# Shaping a minibinder for Cmr5

How does a small protein hold on to a surface that is part greasy, part polar and part charged? This site on Cmr5, a CRISPR type III-B/RAMP module-associated protein from Cyanobacteriota, mixes aromatic rings and small hydroxyl groups with lysines, an arginine and an acidic tail. A binder has to cover the nonpolar parts while compensating polar groups for the water they lose.

The target sequence: MKLDSRKFSKEAYAALTAIEQELDNKYHKKASSLVQGLTAYISTWGLHRLSGDAKKFLNGKAEDTKYKGRVYKKFLYSLKSFSGHNFNVDDEGSLINMPLKEYTALNRLAIELAREWSFWASAVLGEPEE

The starting design, a helical minibinder of 67 residues: SAEEAERRANELIEKYVREGLLTPEEAEQIRRNAQIALEMGIDMEQVYRGSLLFVKQIAEERAAERQ

Co-folded model of the target and the binder:
């Protein structure tokens, strides 16, 4: 498959670098683990579920799981910027109610972006926790 | 190795199904989506490592919700 991988790499590296700078060091390897599971997540449950999870973790009381929401939200924001789509990162309804053709294309693009995030995650955030 | 990653992911999926942290239907969907990713040309080790890390996230979250 012929892909313009350098565009995906630029976006992924920039977003991961921002996560590395914004998250406390103790969460870097956990974030790496989370990122490297995103392709499977999106393939299985879709972007609308990811948007809901981001909100759930950010609004939750458990401080040690808020990083999950920050990572998921950063991914959705990165995807929005990269794709040019005008969905609302904070409103899963904007994804749930998206026309099917548009949602399917966005979901496929998200999987490709997540693959690139996964490739760079260890270099930027460290080896994933097992 | 890719074979080790596959083995570990399958072992963990089976464990979580036995423990009720993952449904059999979810396990089948995850395996099917892993096969699709392989057909798309994604590196085999990356595919199974991603599956493993995803199911660990599911199980950890569901186990925490039970407490």
């Amino acid at each position: 498959m012929k892909l313009d991988s350098r565009k995906f790499s630029k976006e992924a590296y920039a977003a991961l670098t921002a996560i590395e700078q914004e998250l406390d060091n103790k969460y870097h390897k956990k974030a790496s683990s989370l990122v490297q599971g995103l392709t499977a997540y999106i393939s299985t449950w879709g972007l609308h579920r990811l948007s809901g999870d981001a909100k759930k973790f950010l609004n939750g009381k458990a401080e040690d799981t808020k990083y999950k929401g920050r990572v998921y939200k950063k991914f959705l924001y990165s995807l929005k910027s990269f794709s040019g789509h005008n969905f609302n990162v904070d409103d899963e309804g904007s994804l749930i109610n998206m026309p099917l053709k548009e949602y399917t294309a966005l979901n496929r693009l998200a999987i490709e972006l997540a693959r690139e995030w996964s490739f760079w995650a260890s270099a930027v955030l460290g080896e994933p926790e097992e | 190795s890719a074979e080790e990653a596959e083995r570990r992911a399958n072992e963990l999926i089976e464990k979580y199904v036995r423990e009720g942290l993952l449904t059999p239907e979810e396990a089948e969907q995850i395996r099917r989506n892993a096969q699709i990713a392989l057909e798309m040309g994604i590196d085999m080790e990356q595919v199974y490592r991603g599956s493993l890390l995803f199911v660990k996230q599911i199980a950890e979250e569901r186990a925490a919700e039970r407490q």

All structures and outcomes here are computed rather than measured, so real binding may differ. Each step mutates the incumbent, meaning the best design so far, and only an improvement replaces it.

## Step 1: F54->A

Binder F54, on helix 3, rests against target A40, Y41, T44 and W45. The predicted call on F54->A is much worse. No reliable bound arrangement emerges, probably because a methyl group cannot fill the space the ring leaves.

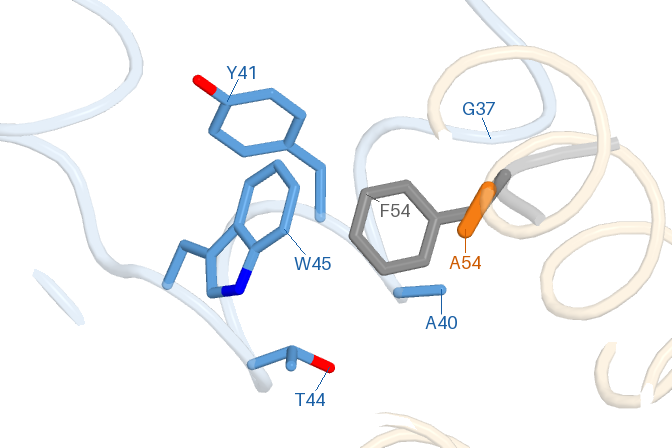
F54->A laid onto the earlier pose, with the old side chain gray, the new one orange and target G37, A40, Y41, T44 and W45 blue. Throughout, dashed lines are the polar contacts of just the one model drawn; the text follows the consensus of the predictions, so the two can differ.

## Step 2: F54->P

F54->P puts proline in place of the same ring. The computed result is far weaker binding, with no dependable pose. Proline likely both sacrifices the packing and disturbs the helix.

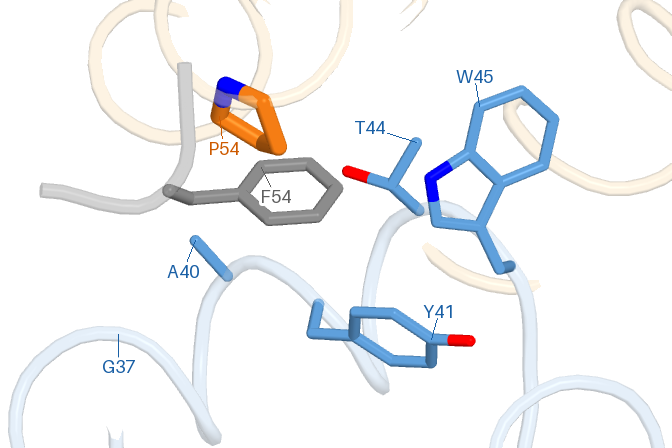
F54->P beside target A40, Y41, T44 and W45.

## Step 3: E26->F and E65->Y

Binder E26 grazes target W45, while binder E65 forms a salt bridge with target K56. Together, E26->F and E65->Y yield a binder predicted to grip less firmly than the incumbent. Its placement is uncertain. Losing the charge pair may matter, but neither mutation can be singled out.

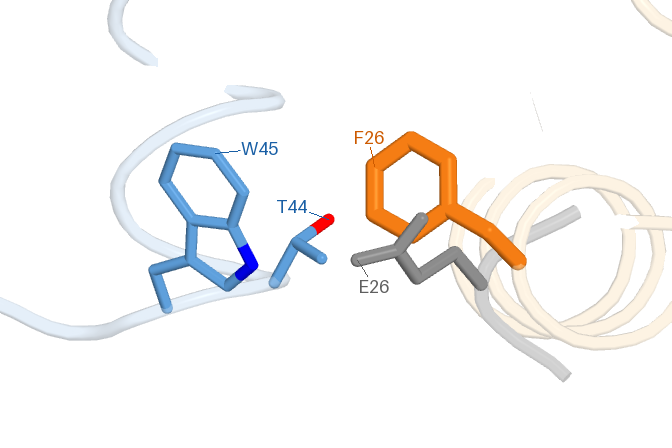
E26->F near target T44 and W45.

## Step 4: F54->L

Leucine offers a branched hydrocarbon where binder F54 meets target Y41 and W45. If F54->L is introduced, binding is expected to weaken sharply. The complex is again poorly defined, suggesting that this patch needs the ring's size or flatness as well as its greasiness.

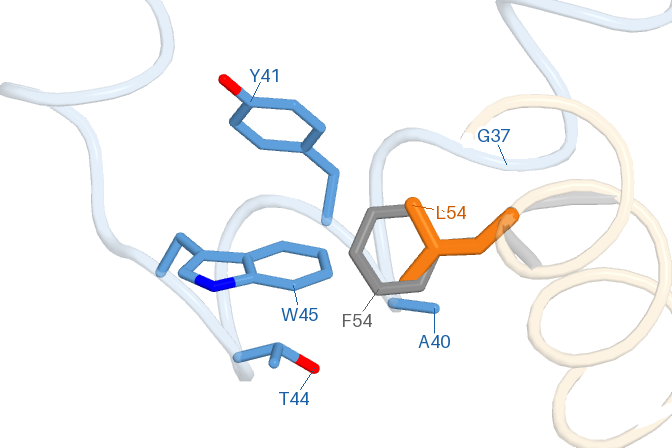
F54->L facing target A40, Y41, T44 and W45.

## Step 5: L53->E

Binder L53, on helix 3, lies against target S33, Q36 and P128. L53->E is modeled here, and it appears to enhance binding, so it joins the incumbent.

Glutamate keeps those contacts and adds a hydrogen bond to target S33, which plausibly suits this polar neighborhood better. Elsewhere, binder E60 gains a salt bridge to target K68, and binder K56 shifts its hydrogen bond from the backbone of target E130 to that of E129.

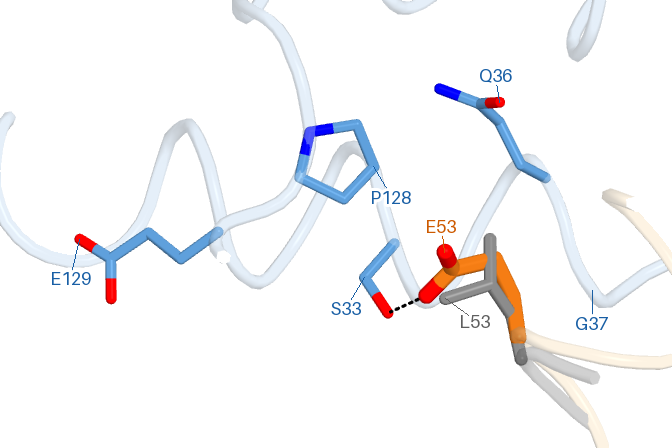
L53->E among target S33, Q36, P128 and E129.

## Step 6: E60->D

E60->D shortens the binder side chain paired with target K68. Its predicted effect on binding, judged against the incumbent, is a reduction. Aspartate makes no lasting contact, presumably for lack of reach, and a new hydrogen bond from binder Q57 to the backbone of target S33 does not appear to compensate.

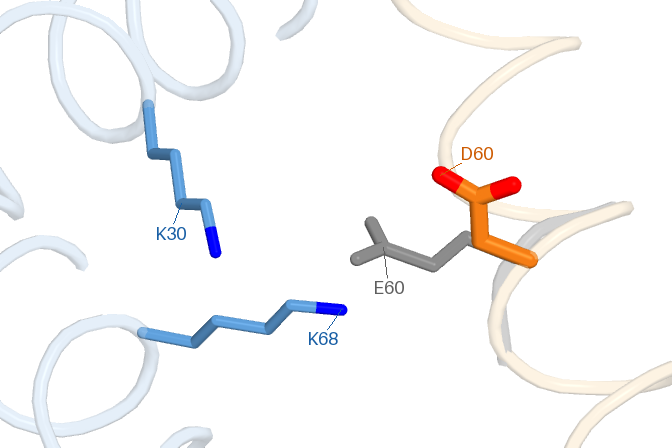
E60->D with target K30 and K68.

## Step 7: Q46->D and G50->N

Binder Q46 hydrogen-bonds to the backbone of target R115, and binder G50 just brushes target Q36, G37 and A40. For Q46->D with G50->N, the predicted call is much worse.

The asparagine meets target T39 and hydrogen-bonds to target S118, but the aspartate finds no stable partner, and binder R49 loses its salt bridge to target E127. Lost bonds or crowding at the former glycine could each contribute.

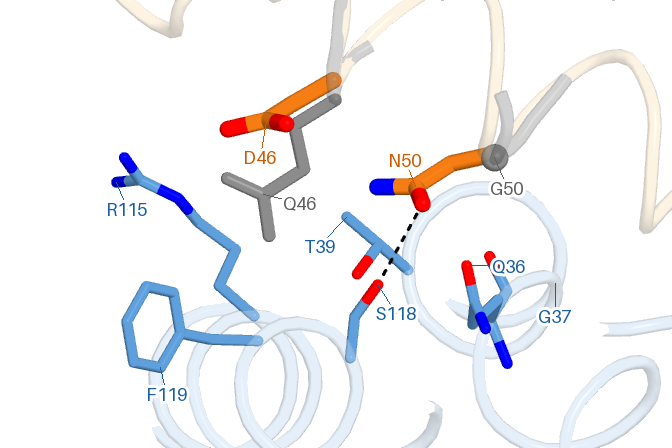
Q46->D and G50->N near target Q36, T39, R115 and S118.

## Step 8: Q29->G

Binder Q29, on helix 2, leans on target T44 and hydrogen-bonds to its backbone. Computed binding for Q29->G is essentially unaltered, and the incumbent stays. Glycine makes no persistent contact, so the glutamine's interactions seem dispensable.

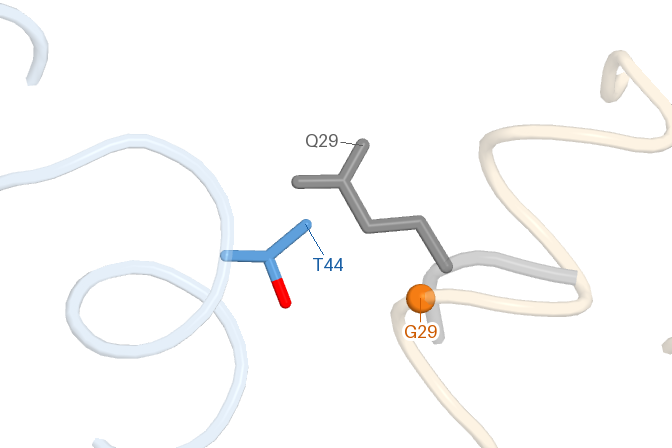
Q29->G beside target T44.

## Step 9: Q29->G and N33->Q

Binder Q29 contacts target T44, while binder N33 touches target S43 and hydrogen-bonds to its backbone and to T44. Combining Q29->G with N33->Q yields a binder predicted to grip more firmly, and both mutations carry forward.

The glycine only skims target T44, and the new glutamine settles against S43 and T44 without the old hydrogen bonds. Since Q29->G alone is neutral, the longer side chain at binder position 33 probably supplies the gain, though it may depend on the glycine.

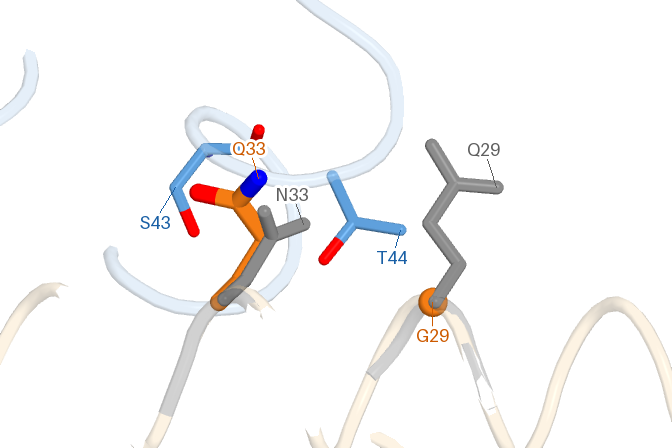
Q29->G and N33->Q alongside target S43 and T44.

## Step 10: F54->D and I58->T

Binder F54 and I58 both press on target W45, with the ring also covering A40, Y41 and T44. If F54->D and I58->T are introduced, binding is expected to fall steeply. No trustworthy pose remains. Polar groups likely suit this patch poorly, although the two effects cannot be separated.

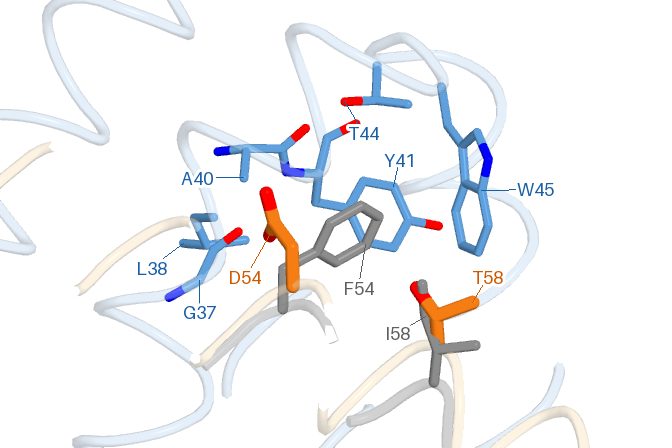
F54->D and I58->T laid onto the earlier pose, near target A40, Y41, T44 and W45.

## Step 11: Q33->N and S51->L

Binder Q33 lies against target S43 and T44, and binder S51 lightly touches target A40. Modeled together, Q33->N and S51->L appear to impair binding severely.

Asparagine recovers its hydrogen bonds, while leucine still only grazes target A40. The reversal presumably gives up the gain of step 9. The size of the drop hints at a further cost from leucine, which the contacts do not explain.

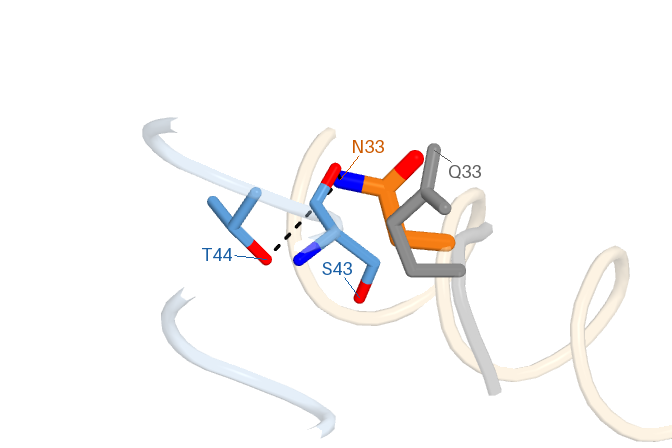
Q33->N next to target S43 and T44.

## Step 12: R49->W

In the incumbent, binder R49 makes only glancing contact with target Q36 and E127. The predicted effect of R49->W on binding is a large reduction. The binder can no longer be placed reliably. Tryptophan may be too bulky, or a positive charge near the acidic tail may matter more than the contacts suggest.

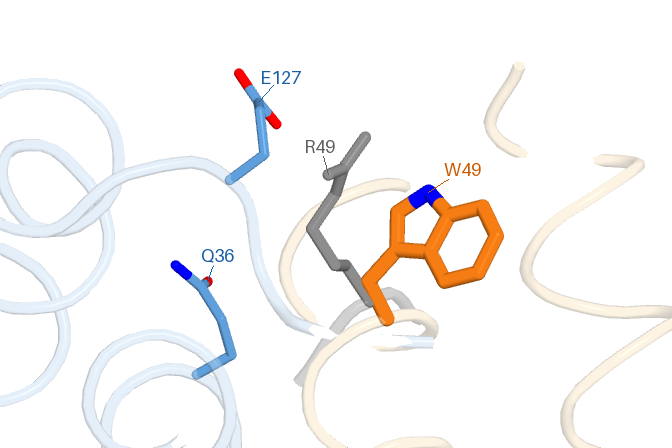
R49->W with target Q36 and E127.

## Step 13: F54->E

F54->E swaps the binder ring covering target A40, Y41, T44 and W45 for a flexible acid. The predicted call is much worse, with no convincing pose. Burying a charge is costly, but losing the ring is the likely cause common to all these F54 replacements.

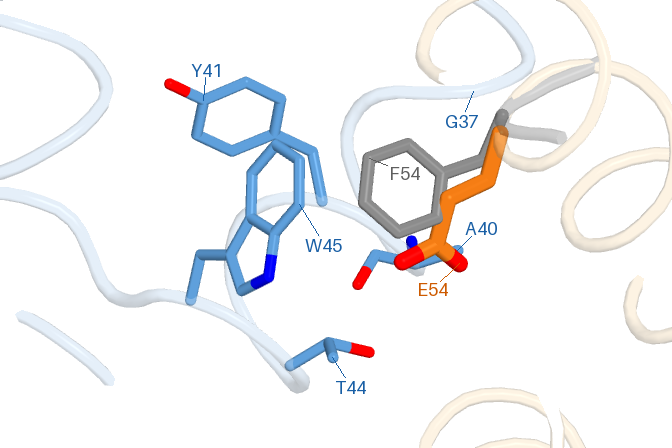
F54->E laid onto the earlier pose, beside target A40, Y41, T44 and W45.

## Step 14: Q33->H

Binder Q33 sits on target S43 and T44. For Q33->H, computed binding is weaker. Histidine touches both and hydrogen-bonds to the S43 backbone, while binder Q46 loses its packing against target R115. Asparagine makes that hydrogen bond too, so fit seems to count for more than bonding here.

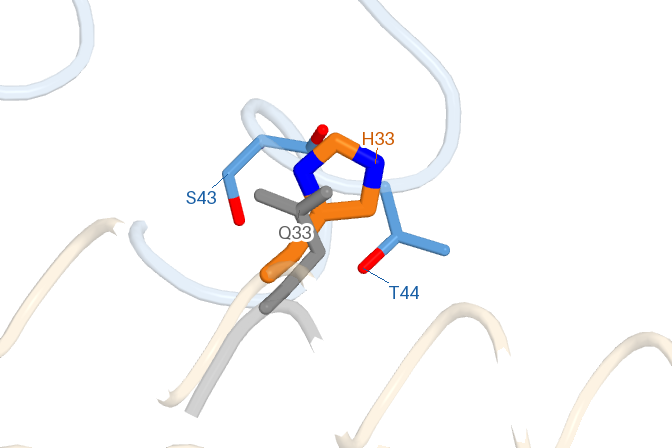
Q33->H against target S43 and T44.

## Step 15: Q46->Y

Binder Q46 rests on target R115 and hydrogen-bonds to its backbone. Q46->Y yields a binder predicted to hold less firmly. Tyrosine contacts target F119 instead, apparently a poor trade for the link to R115.

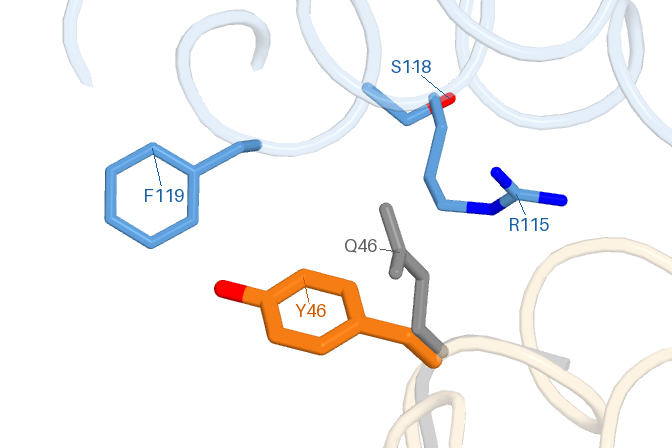
Q46->Y near target R115, S118 and F119.

## Step 16: Q57->V

Binder Q57, on helix 3, touches target L34. With Q57->V, binding is expected to weaken greatly. Valine keeps that contact, though binder Q46 stops packing against target R115. The contacts hardly explain so large a drop, and valine's poor fit in helices may contribute.

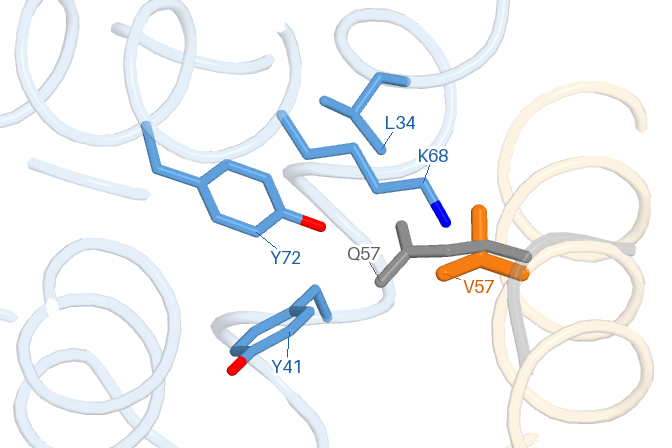
Q57->V among target L34, Y41, K68 and Y72.

## Step 17: I42->W

Binder I42, in the loop before helix 3, leans on target R115. When I42->W is modeled, it appears to enhance binding, and the mutation is kept.

Tryptophan retains target R115 and also reaches T39 and I111, so its broad ring probably buries more surface. Binder Q46 loses its packing on R115 but keeps the hydrogen bond, and binder E61 no longer sits close to the like charge of target D53.

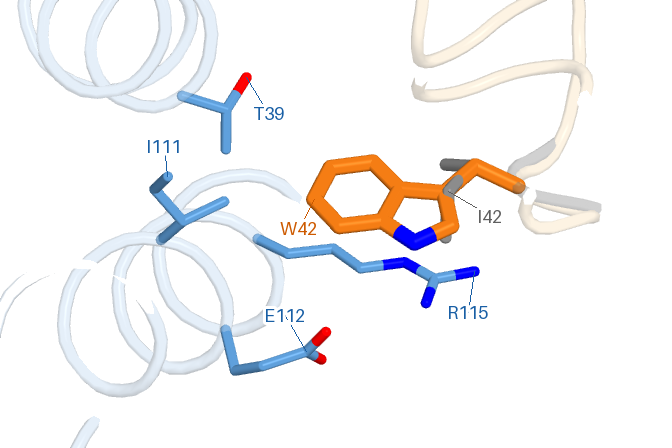
I42->W with target T39, I111, E112 and R115.

## The resulting design

The best design carries Q29->G, N33->Q, I42->W and L53->E. It is predicted to bind far better than the starting design, with a confidently modeled interface.

Its sequence: SAEEAERRANELIEKYVREGLLTPEEAEGIRRQAQIALEMGWDMEQVYRGSLEFVKQIAEERAAERQ

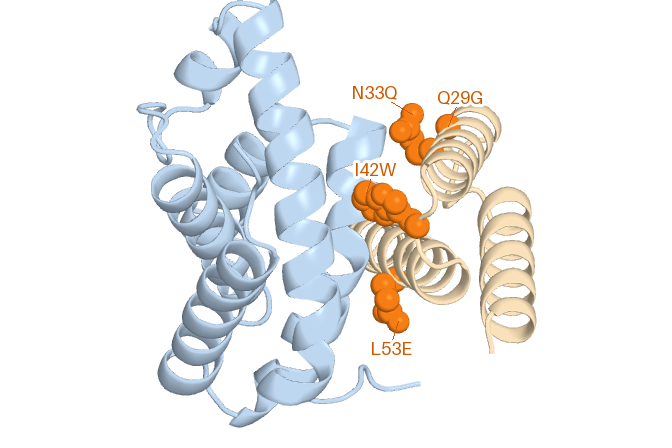
The final complex, with the target pale blue, the binder pale orange and the side chains that differ from the start as orange spheres.

## What Cmr5 wants from a binder

The predictions favor two aromatic anchors on the binder: F54 against target A40, Y41, T44 and W45, with binder I58 alongside, and W42 across target T39, I111 and R115.

Around these, they favor polar side chains with enough reach. Binder E53 hydrogen-bonds to target S33, and binder E60 and E61 pair with target K68. Glutamine is preferred at binder positions 33, 46 and 57, where it meets target S43 and T44, the R115 backbone, and L34, respectively. Binder position 29 needs no side chain.

Above all, the predictions argue against giving up the binder's F54 ring, even for leucine. They also disfavor tryptophan at 49, valine at 57, tyrosine at 46, histidine at 33 and aspartate at 60. Larger residues at binder positions 50 and 51 look risky too, though that evidence comes only from paired mutations.